# Nanobody mutations against a bacterial bAvd-like protein

The starting design is a 124-residue nanobody whose CDR2 and CDR3 rest on a largely helical surface of a bacterial bAvd-like domain-containing protein. CDR2 gathers around the target's Glu47, while CDR3 lies over its Met46 and Met50 and hydrogen bonds to its Gln54.

Target: MNDLDIPIFKKTYELYKTFYAIRQTVPKQDRYALWQKCENMLLDIMEHIMIGGQVPKQQKLPFLEKASTEINMFRIFVRLAKDIKAIDTKKYILLQEHIDEIGRMLGGWIKSIKDGR

Starting nanobody: QVQLVESGGGLVQTGDSLRLSCAASGRPLSTYTMGWFRQAPGKERELVAAIWARSGATYYADFAKGRFTISRDNAKNMLYLRMSSLKPEDTAVYYCAAQGLFLNVMKEEEYKYWGQGTQVTVSS

The two are predicted to dock like this:
Amino acid sequence: MNDLDIPIFKKTYELYKTFYAIRQTVPKQDRYALWQKCENMLLDIMEHIMIGGQVPKQQKLPFLEKASTEINMFRIFVRLAKDIKAIDTKKYILLQEHIDEIGRMLGGWIKSIKDGR
Amino acid sequence: QVQLVESGGGLVQTGDSLRLSCAASGRPLSTYTMGWFRQAPGKERELVAAIWARSGATYYADFAKGRFTISRDNAKNMLYLRMSSLKPEDTAVYYCAAQGLFLNVMKEEEYKYWGQGTQVTVSS
């Protein structure tokens, strides 16, 4: 209820949908290697954001900081996918727009927790 | 679908330790977020501890913090609850339960699969 309604989780869910739809166009040799690793990273990001929404305020920060680190790693791997031509420039830009938005939202949330103590 | 069977309950004395086990079959335990719940006579069922599927992060109710430890062994498909420093107030039927990914671990109604429960009785 509260977790699925928080804006950042909704944005992360939309990123997953976009990412999942791209899988069918990824070359087979990359699908079960690089793309699979990217999917696992994204699922971990979603879980850490979800935990951040569910646990009490004083317990949120470690999970949100882990999600922030993971989204930055995911950003790098999506760039790698473009560089090795596992995805085209159009798909790369689409994914990076989602990633940038989530990163900004995570940063704002983390800052809010640190400043609002 | 996954089937869950608890074991390890019994009668113990105040201050004792006890380990509950939950054997899962049908599906890998690692695909579920898992919880231990308890229900004392005349009380509502309450979350004791939870462990998230992917990360293995854990959550404990206030009464359980420092005394109870939730853990899992994916190779054996087992969930555990180690309880120490037991008190008469811990007397209850203990249940393991499973839910899918990205659900609210705090909401009992979001757990689809439940064991039959195992009785823990703590005497003074």

All structures and effects here are computed, and none has been tested experimentally. Numbering is sequential along each chain. Each step mutates the template, the best nanobody so far, and is compared with it.

## L103R

Leu103 in CDR3 hydrogen bonds to target Gln54 through its backbone. Arginine is predicted to be neutral, and the template stays. The bond persists, as expected of a main-chain contact.

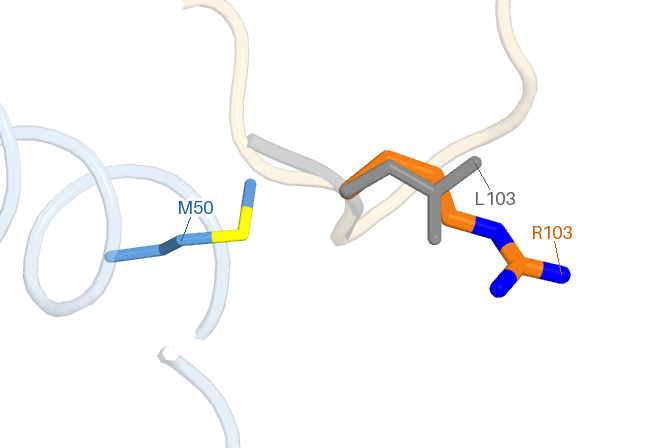
L103R near target Met50, with the old side chain gray, the new one orange and target residues blue. Here and below, any dashes link polar atoms that lie close in one sampled model; the discussion ignores those that don't recur across predictions.

## W52H

Trp52 in CDR2 packs against target Glu47 and Ile51. The calculation strongly disfavors histidine and finds no reliable binding mode. The smaller, more polar ring probably cannot replace the indole's broad surface.

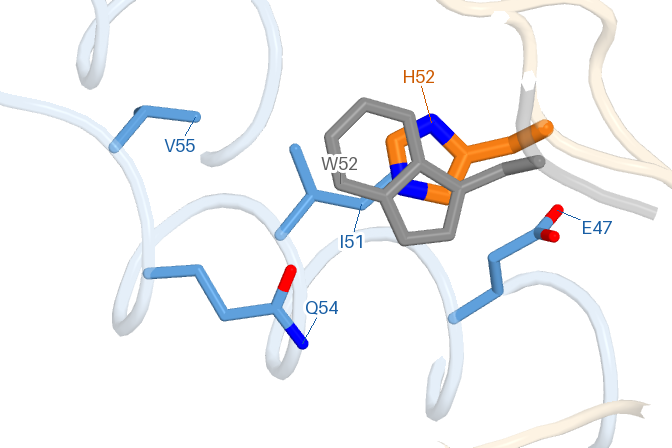
W52H with target Glu47, Ile51, Gln54 and Val55.

## R54I/N104D

Binder Arg54 forms a salt bridge with target Asp44, hydrogen bonds to the Asn40 backbone and lies against Leu43 and Glu47. Binder Asn104 rests on target Gln54. Predicted affinity rises, and the pair enters the template.

Ile54 trades the salt bridge and the Asn40 bond for packing on target Asp44, and keeps the Leu43 contact and a backbone bond to Glu47. Asp104 still meets target Gln54 but sits near the like-charged Asp3. Nonpolar packing may outweigh these costs, though neither mutation is isolated.

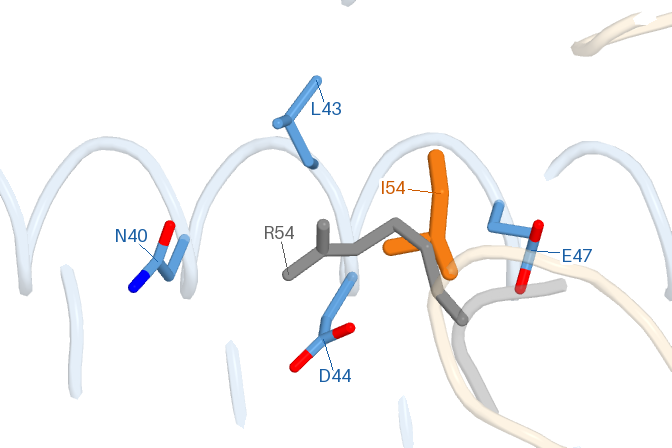
R54I with target Asn40, Leu43, Asp44 and Glu47.

## I54T/S55L

Binder Ile54 covers target Leu43, Asp44 and Glu47, and binder Ser55 bonds to Glu47 through both backbone and hydroxyl. The pair brings a large predicted loss, with no dependable placement on the target. Reduced nonpolar surface at 54, or bulk in place of the hydroxyl at 55, could be responsible.

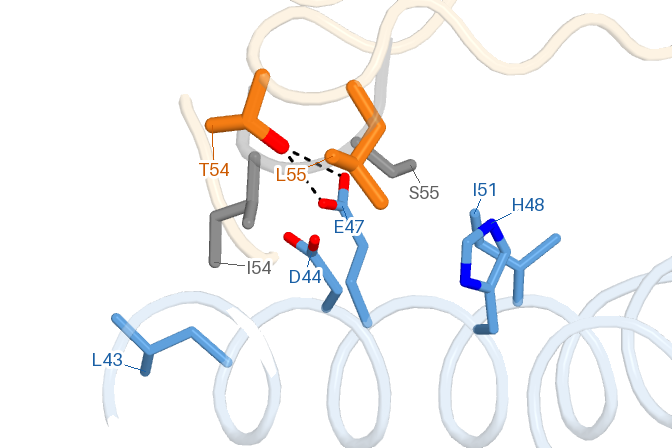
I54T/S55L with target Leu43, Asp44, Glu47, His48 and Ile51.

## Y59F/F102Y

In the template, binder Tyr59 lies on target Val55, Pro56 and Gln59, and binder Phe102 on target Phe9, Met46, Glu47 and Met50. The combination is predicted to be deleterious. Both rings keep their partners, and Tyr102 adds a hydrogen bond to the target's Leu43 backbone. The contacts leave the loss unexplained, though burying a hydroxyl can cost more than its bond returns.

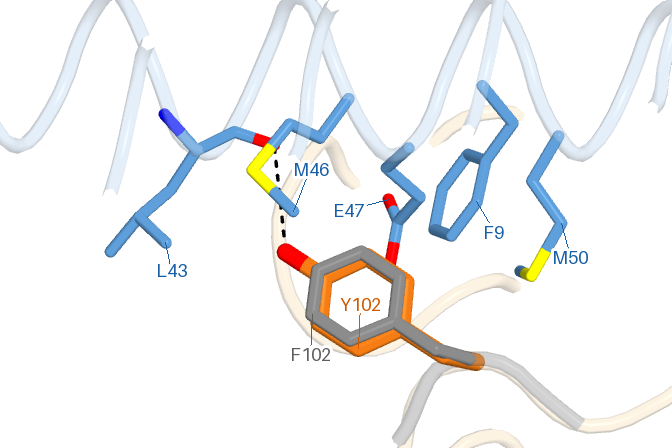
F102Y with target Phe9, Leu43, Met46, Glu47 and Met50.

## Y59N/V105F

Binder Tyr59 covers the patch around target Pro56, and the backbone of Val105 bonds to target Gln54. Predicted affinity falls sharply, and no convincing complex emerges. Asparagine may cover the patch poorly, or phenylalanine may crowd CDR3.

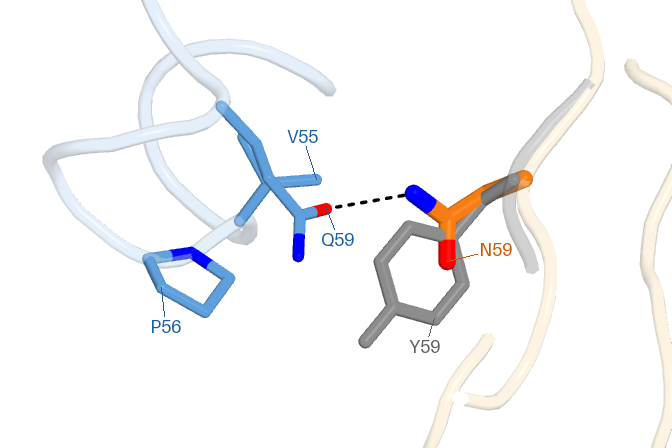
Y59N with target Val55, Pro56 and Gln59.

## I54V

Binder Ile54 packs against target Leu43, Asp44 and Glu47. Valine is disfavored by the calculation. It keeps the same partners and the backbone bond, so being a carbon shorter presumably leaves a looser fit.

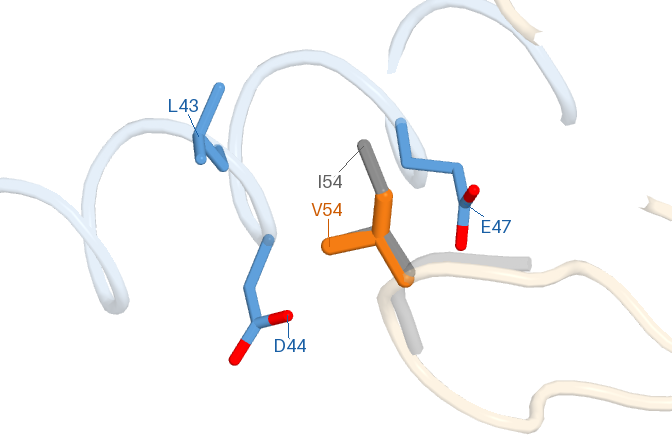
I54V with target Leu43, Asp44 and Glu47.

## T58M/F102Y

Binder Thr58 only grazes target Phe63, while Phe102 sits among target Phe9, Met46, Glu47 and Met50. The result is a predicted loss. Met58 remains peripheral, and Tyr102 retains only the Met50 contact. A hydroxyl may suit this mostly nonpolar site poorly, although Met58 could contribute.

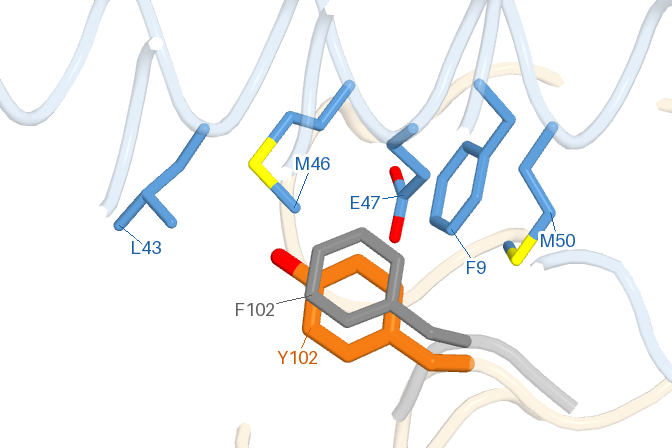
F102Y with target Phe9, Leu43, Met46, Glu47 and Met50.

## G56R/Y59L

Binder Gly56 brushes target Glu47, and Tyr59 rests on target Val55, Pro56 and Gln59. Predicted affinity is essentially unchanged, so the template stays. Arg56 hardly engages the target, Leu59 merely skims Gln59, and binder Val105 loses its backbone bond. The contacts do not explain why this costs so little.

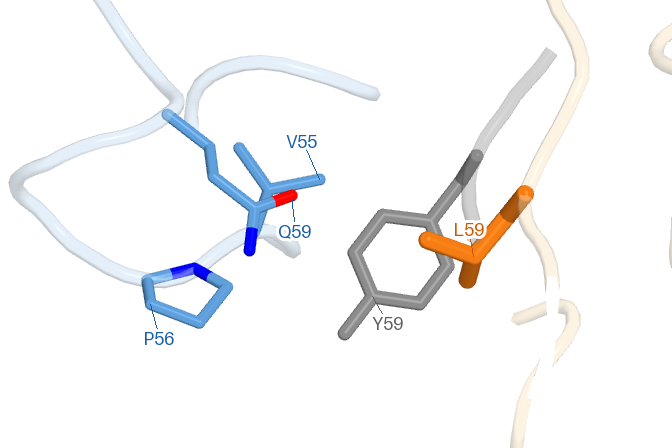
Y59L with target Val55, Pro56 and Gln59.

## F102Y/V105L

Binder Phe102 occupies the site by target Phe9 and Met46, and Val105 makes its backbone bond to target Gln54. The pair is predicted to be strongly deleterious and yields no trustworthy arrangement. Tyr102 again accompanies a loss, and the greater severity hints that enlarging Val105 disturbs the loop.

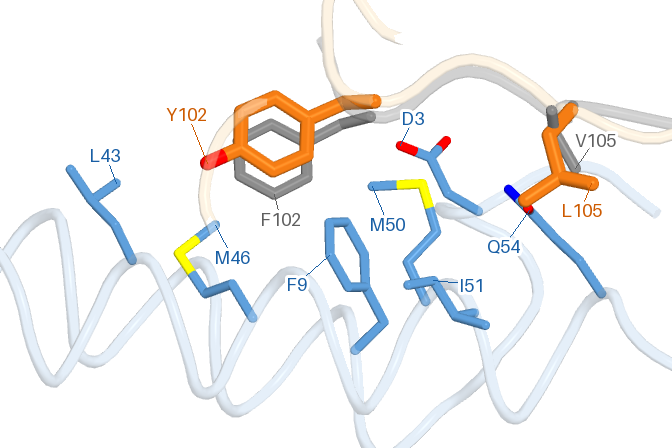
F102Y/V105L with target Asp3, Phe9, Leu43, Met46, Met50, Ile51 and Gln54.

## Y59F

Binder Tyr59 contacts target Val55, Pro56 and Gln59. Phenylalanine alone is neutral in the calculation and is not carried forward. The packing survives, so the hydroxyl seems dispensable, which points to F102Y as the cause of the Y59F/F102Y loss.

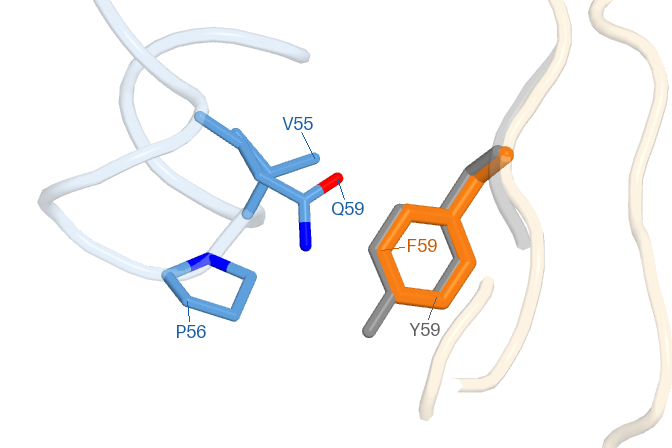
Y59F with target Val55, Pro56 and Gln59.

## S55T/D104Q

Binder Ser55 hydrogen bonds to target Glu47, while Asp104 touches target Gln54 and lies close to Asp3. Together the mutations give a predicted gain and join the template.

Thr55 keeps the bonds to Glu47 and adds packing against target Asp44, Glu47 and His48. Gln104 leaves Gln54 and replaces a likely repulsion from Asp3 with a hydrogen bond to it. Either change, or both, could account for the gain.

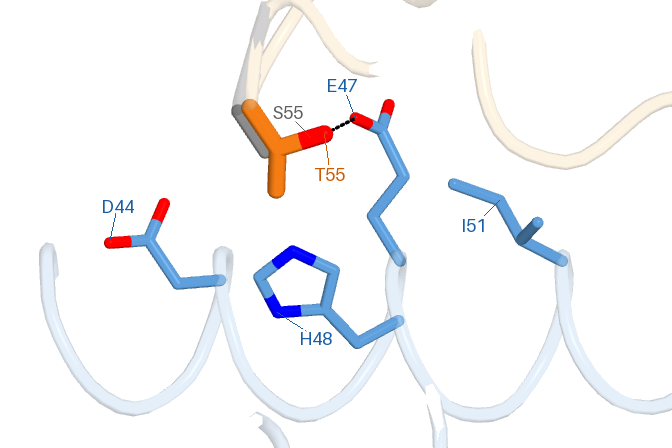
S55T with target Asp44, Glu47, His48 and Ile51.

## Q99A

Gln99 in CDR3 has no consistent contact with the target. With alanine, predicted affinity falls. Binder Phe102 loses target Met50 while binder Met106 picks up target Gln54, suggesting that Gln99 helps hold the loop's shape.

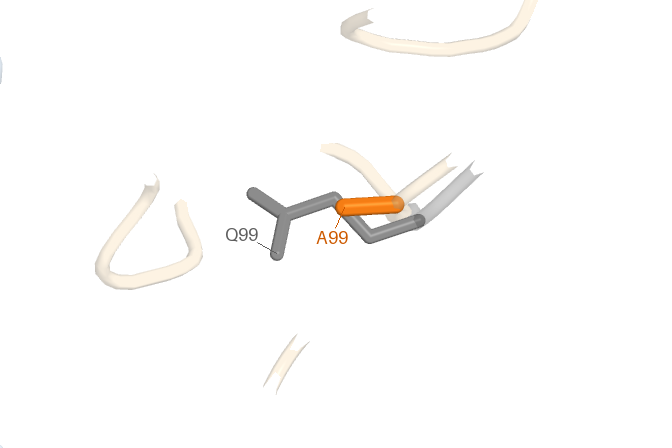
Q99A, with no target residue near enough to draw.

## Q104Y

Binder Gln104 hydrogen bonds to target Asp3. Tyrosine is predicted to be beneficial and becomes part of the template.

The ring gives up that bond to pack on target Met50 and Gln54, and binder Trp52 now also reaches Gln54. Meanwhile, binder Ala57, Tyr59 and Phe102 lose contact with target Phe63, Gln59 and Met50, respectively. Broad aromatic packing appears to be worth more than what is surrendered.

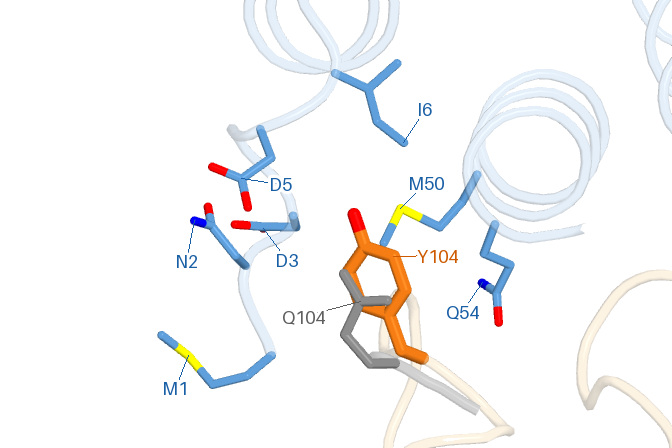
Q104Y with target Met1, Asn2, Asp3, Asp5, Ile6, Met50 and Gln54.

## Y59S

Binder Tyr59 now rests on target Val55 and Pro56. Serine produces a large predicted loss. It scarcely reaches target Val55 and Gln59, and binder Tyr104 slips off Met50. Since phenylalanine and, alongside G56R, leucine were tolerated, the position probably needs nonpolar bulk.

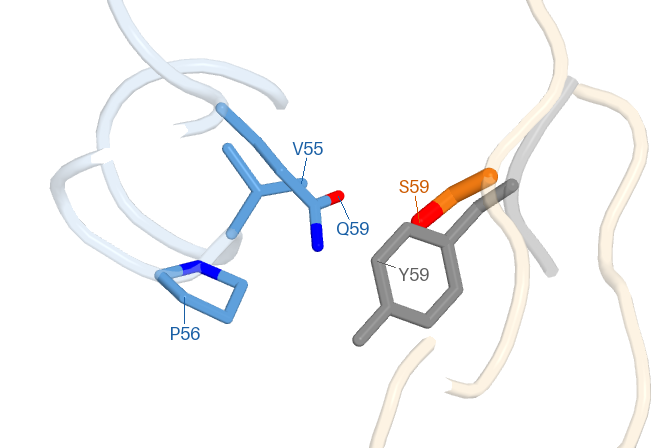
Y59S with target Val55, Pro56 and Gln59.

## Final design and target preferences

The best design carries R54I/S55T/N104Y. The calculation favors it greatly over the start and models its interface with confidence.

Final nanobody: QVQLVESGGGLVQTGDSLRLSCAASGRPLSTYTMGWFRQAPGKERELVAAIWAITGATYYADFAKGRFTISRDNAKNMLYLRMSSLKPEDTAVYYCAAQGLFLYVMKEEEYKYWGQGTQVTVSS

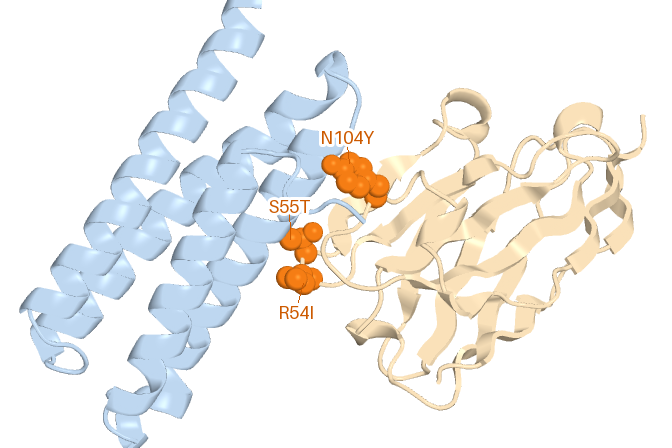
The final complex, with the target pale blue, the binder pale orange and side chains that differ from the start as orange spheres.

In CDR2, the predictions favor tryptophan at 52 over target Ile51, isoleucine at 54 against Leu43, and a small hydroxyl-bearing residue at 55, threonine in the best design, bonding to Glu47. Position 59 suits a large, mostly nonpolar side chain near target Pro56. In CDR3, they favor phenylalanine at 102 against target Phe9 and Met46, and tyrosine at 104 over Met50 and Gln54. Positions 103 and 105 bond to target Gln54 through their backbones, and 103 tolerates arginine.

The predictions argue against histidine at 52, residues smaller than isoleucine at 54, small polar residues at 59, tyrosine at 102 and trimming Gln99. Larger side chains at 105 and leucine at 55 also look risky, though they were tried only in pairs.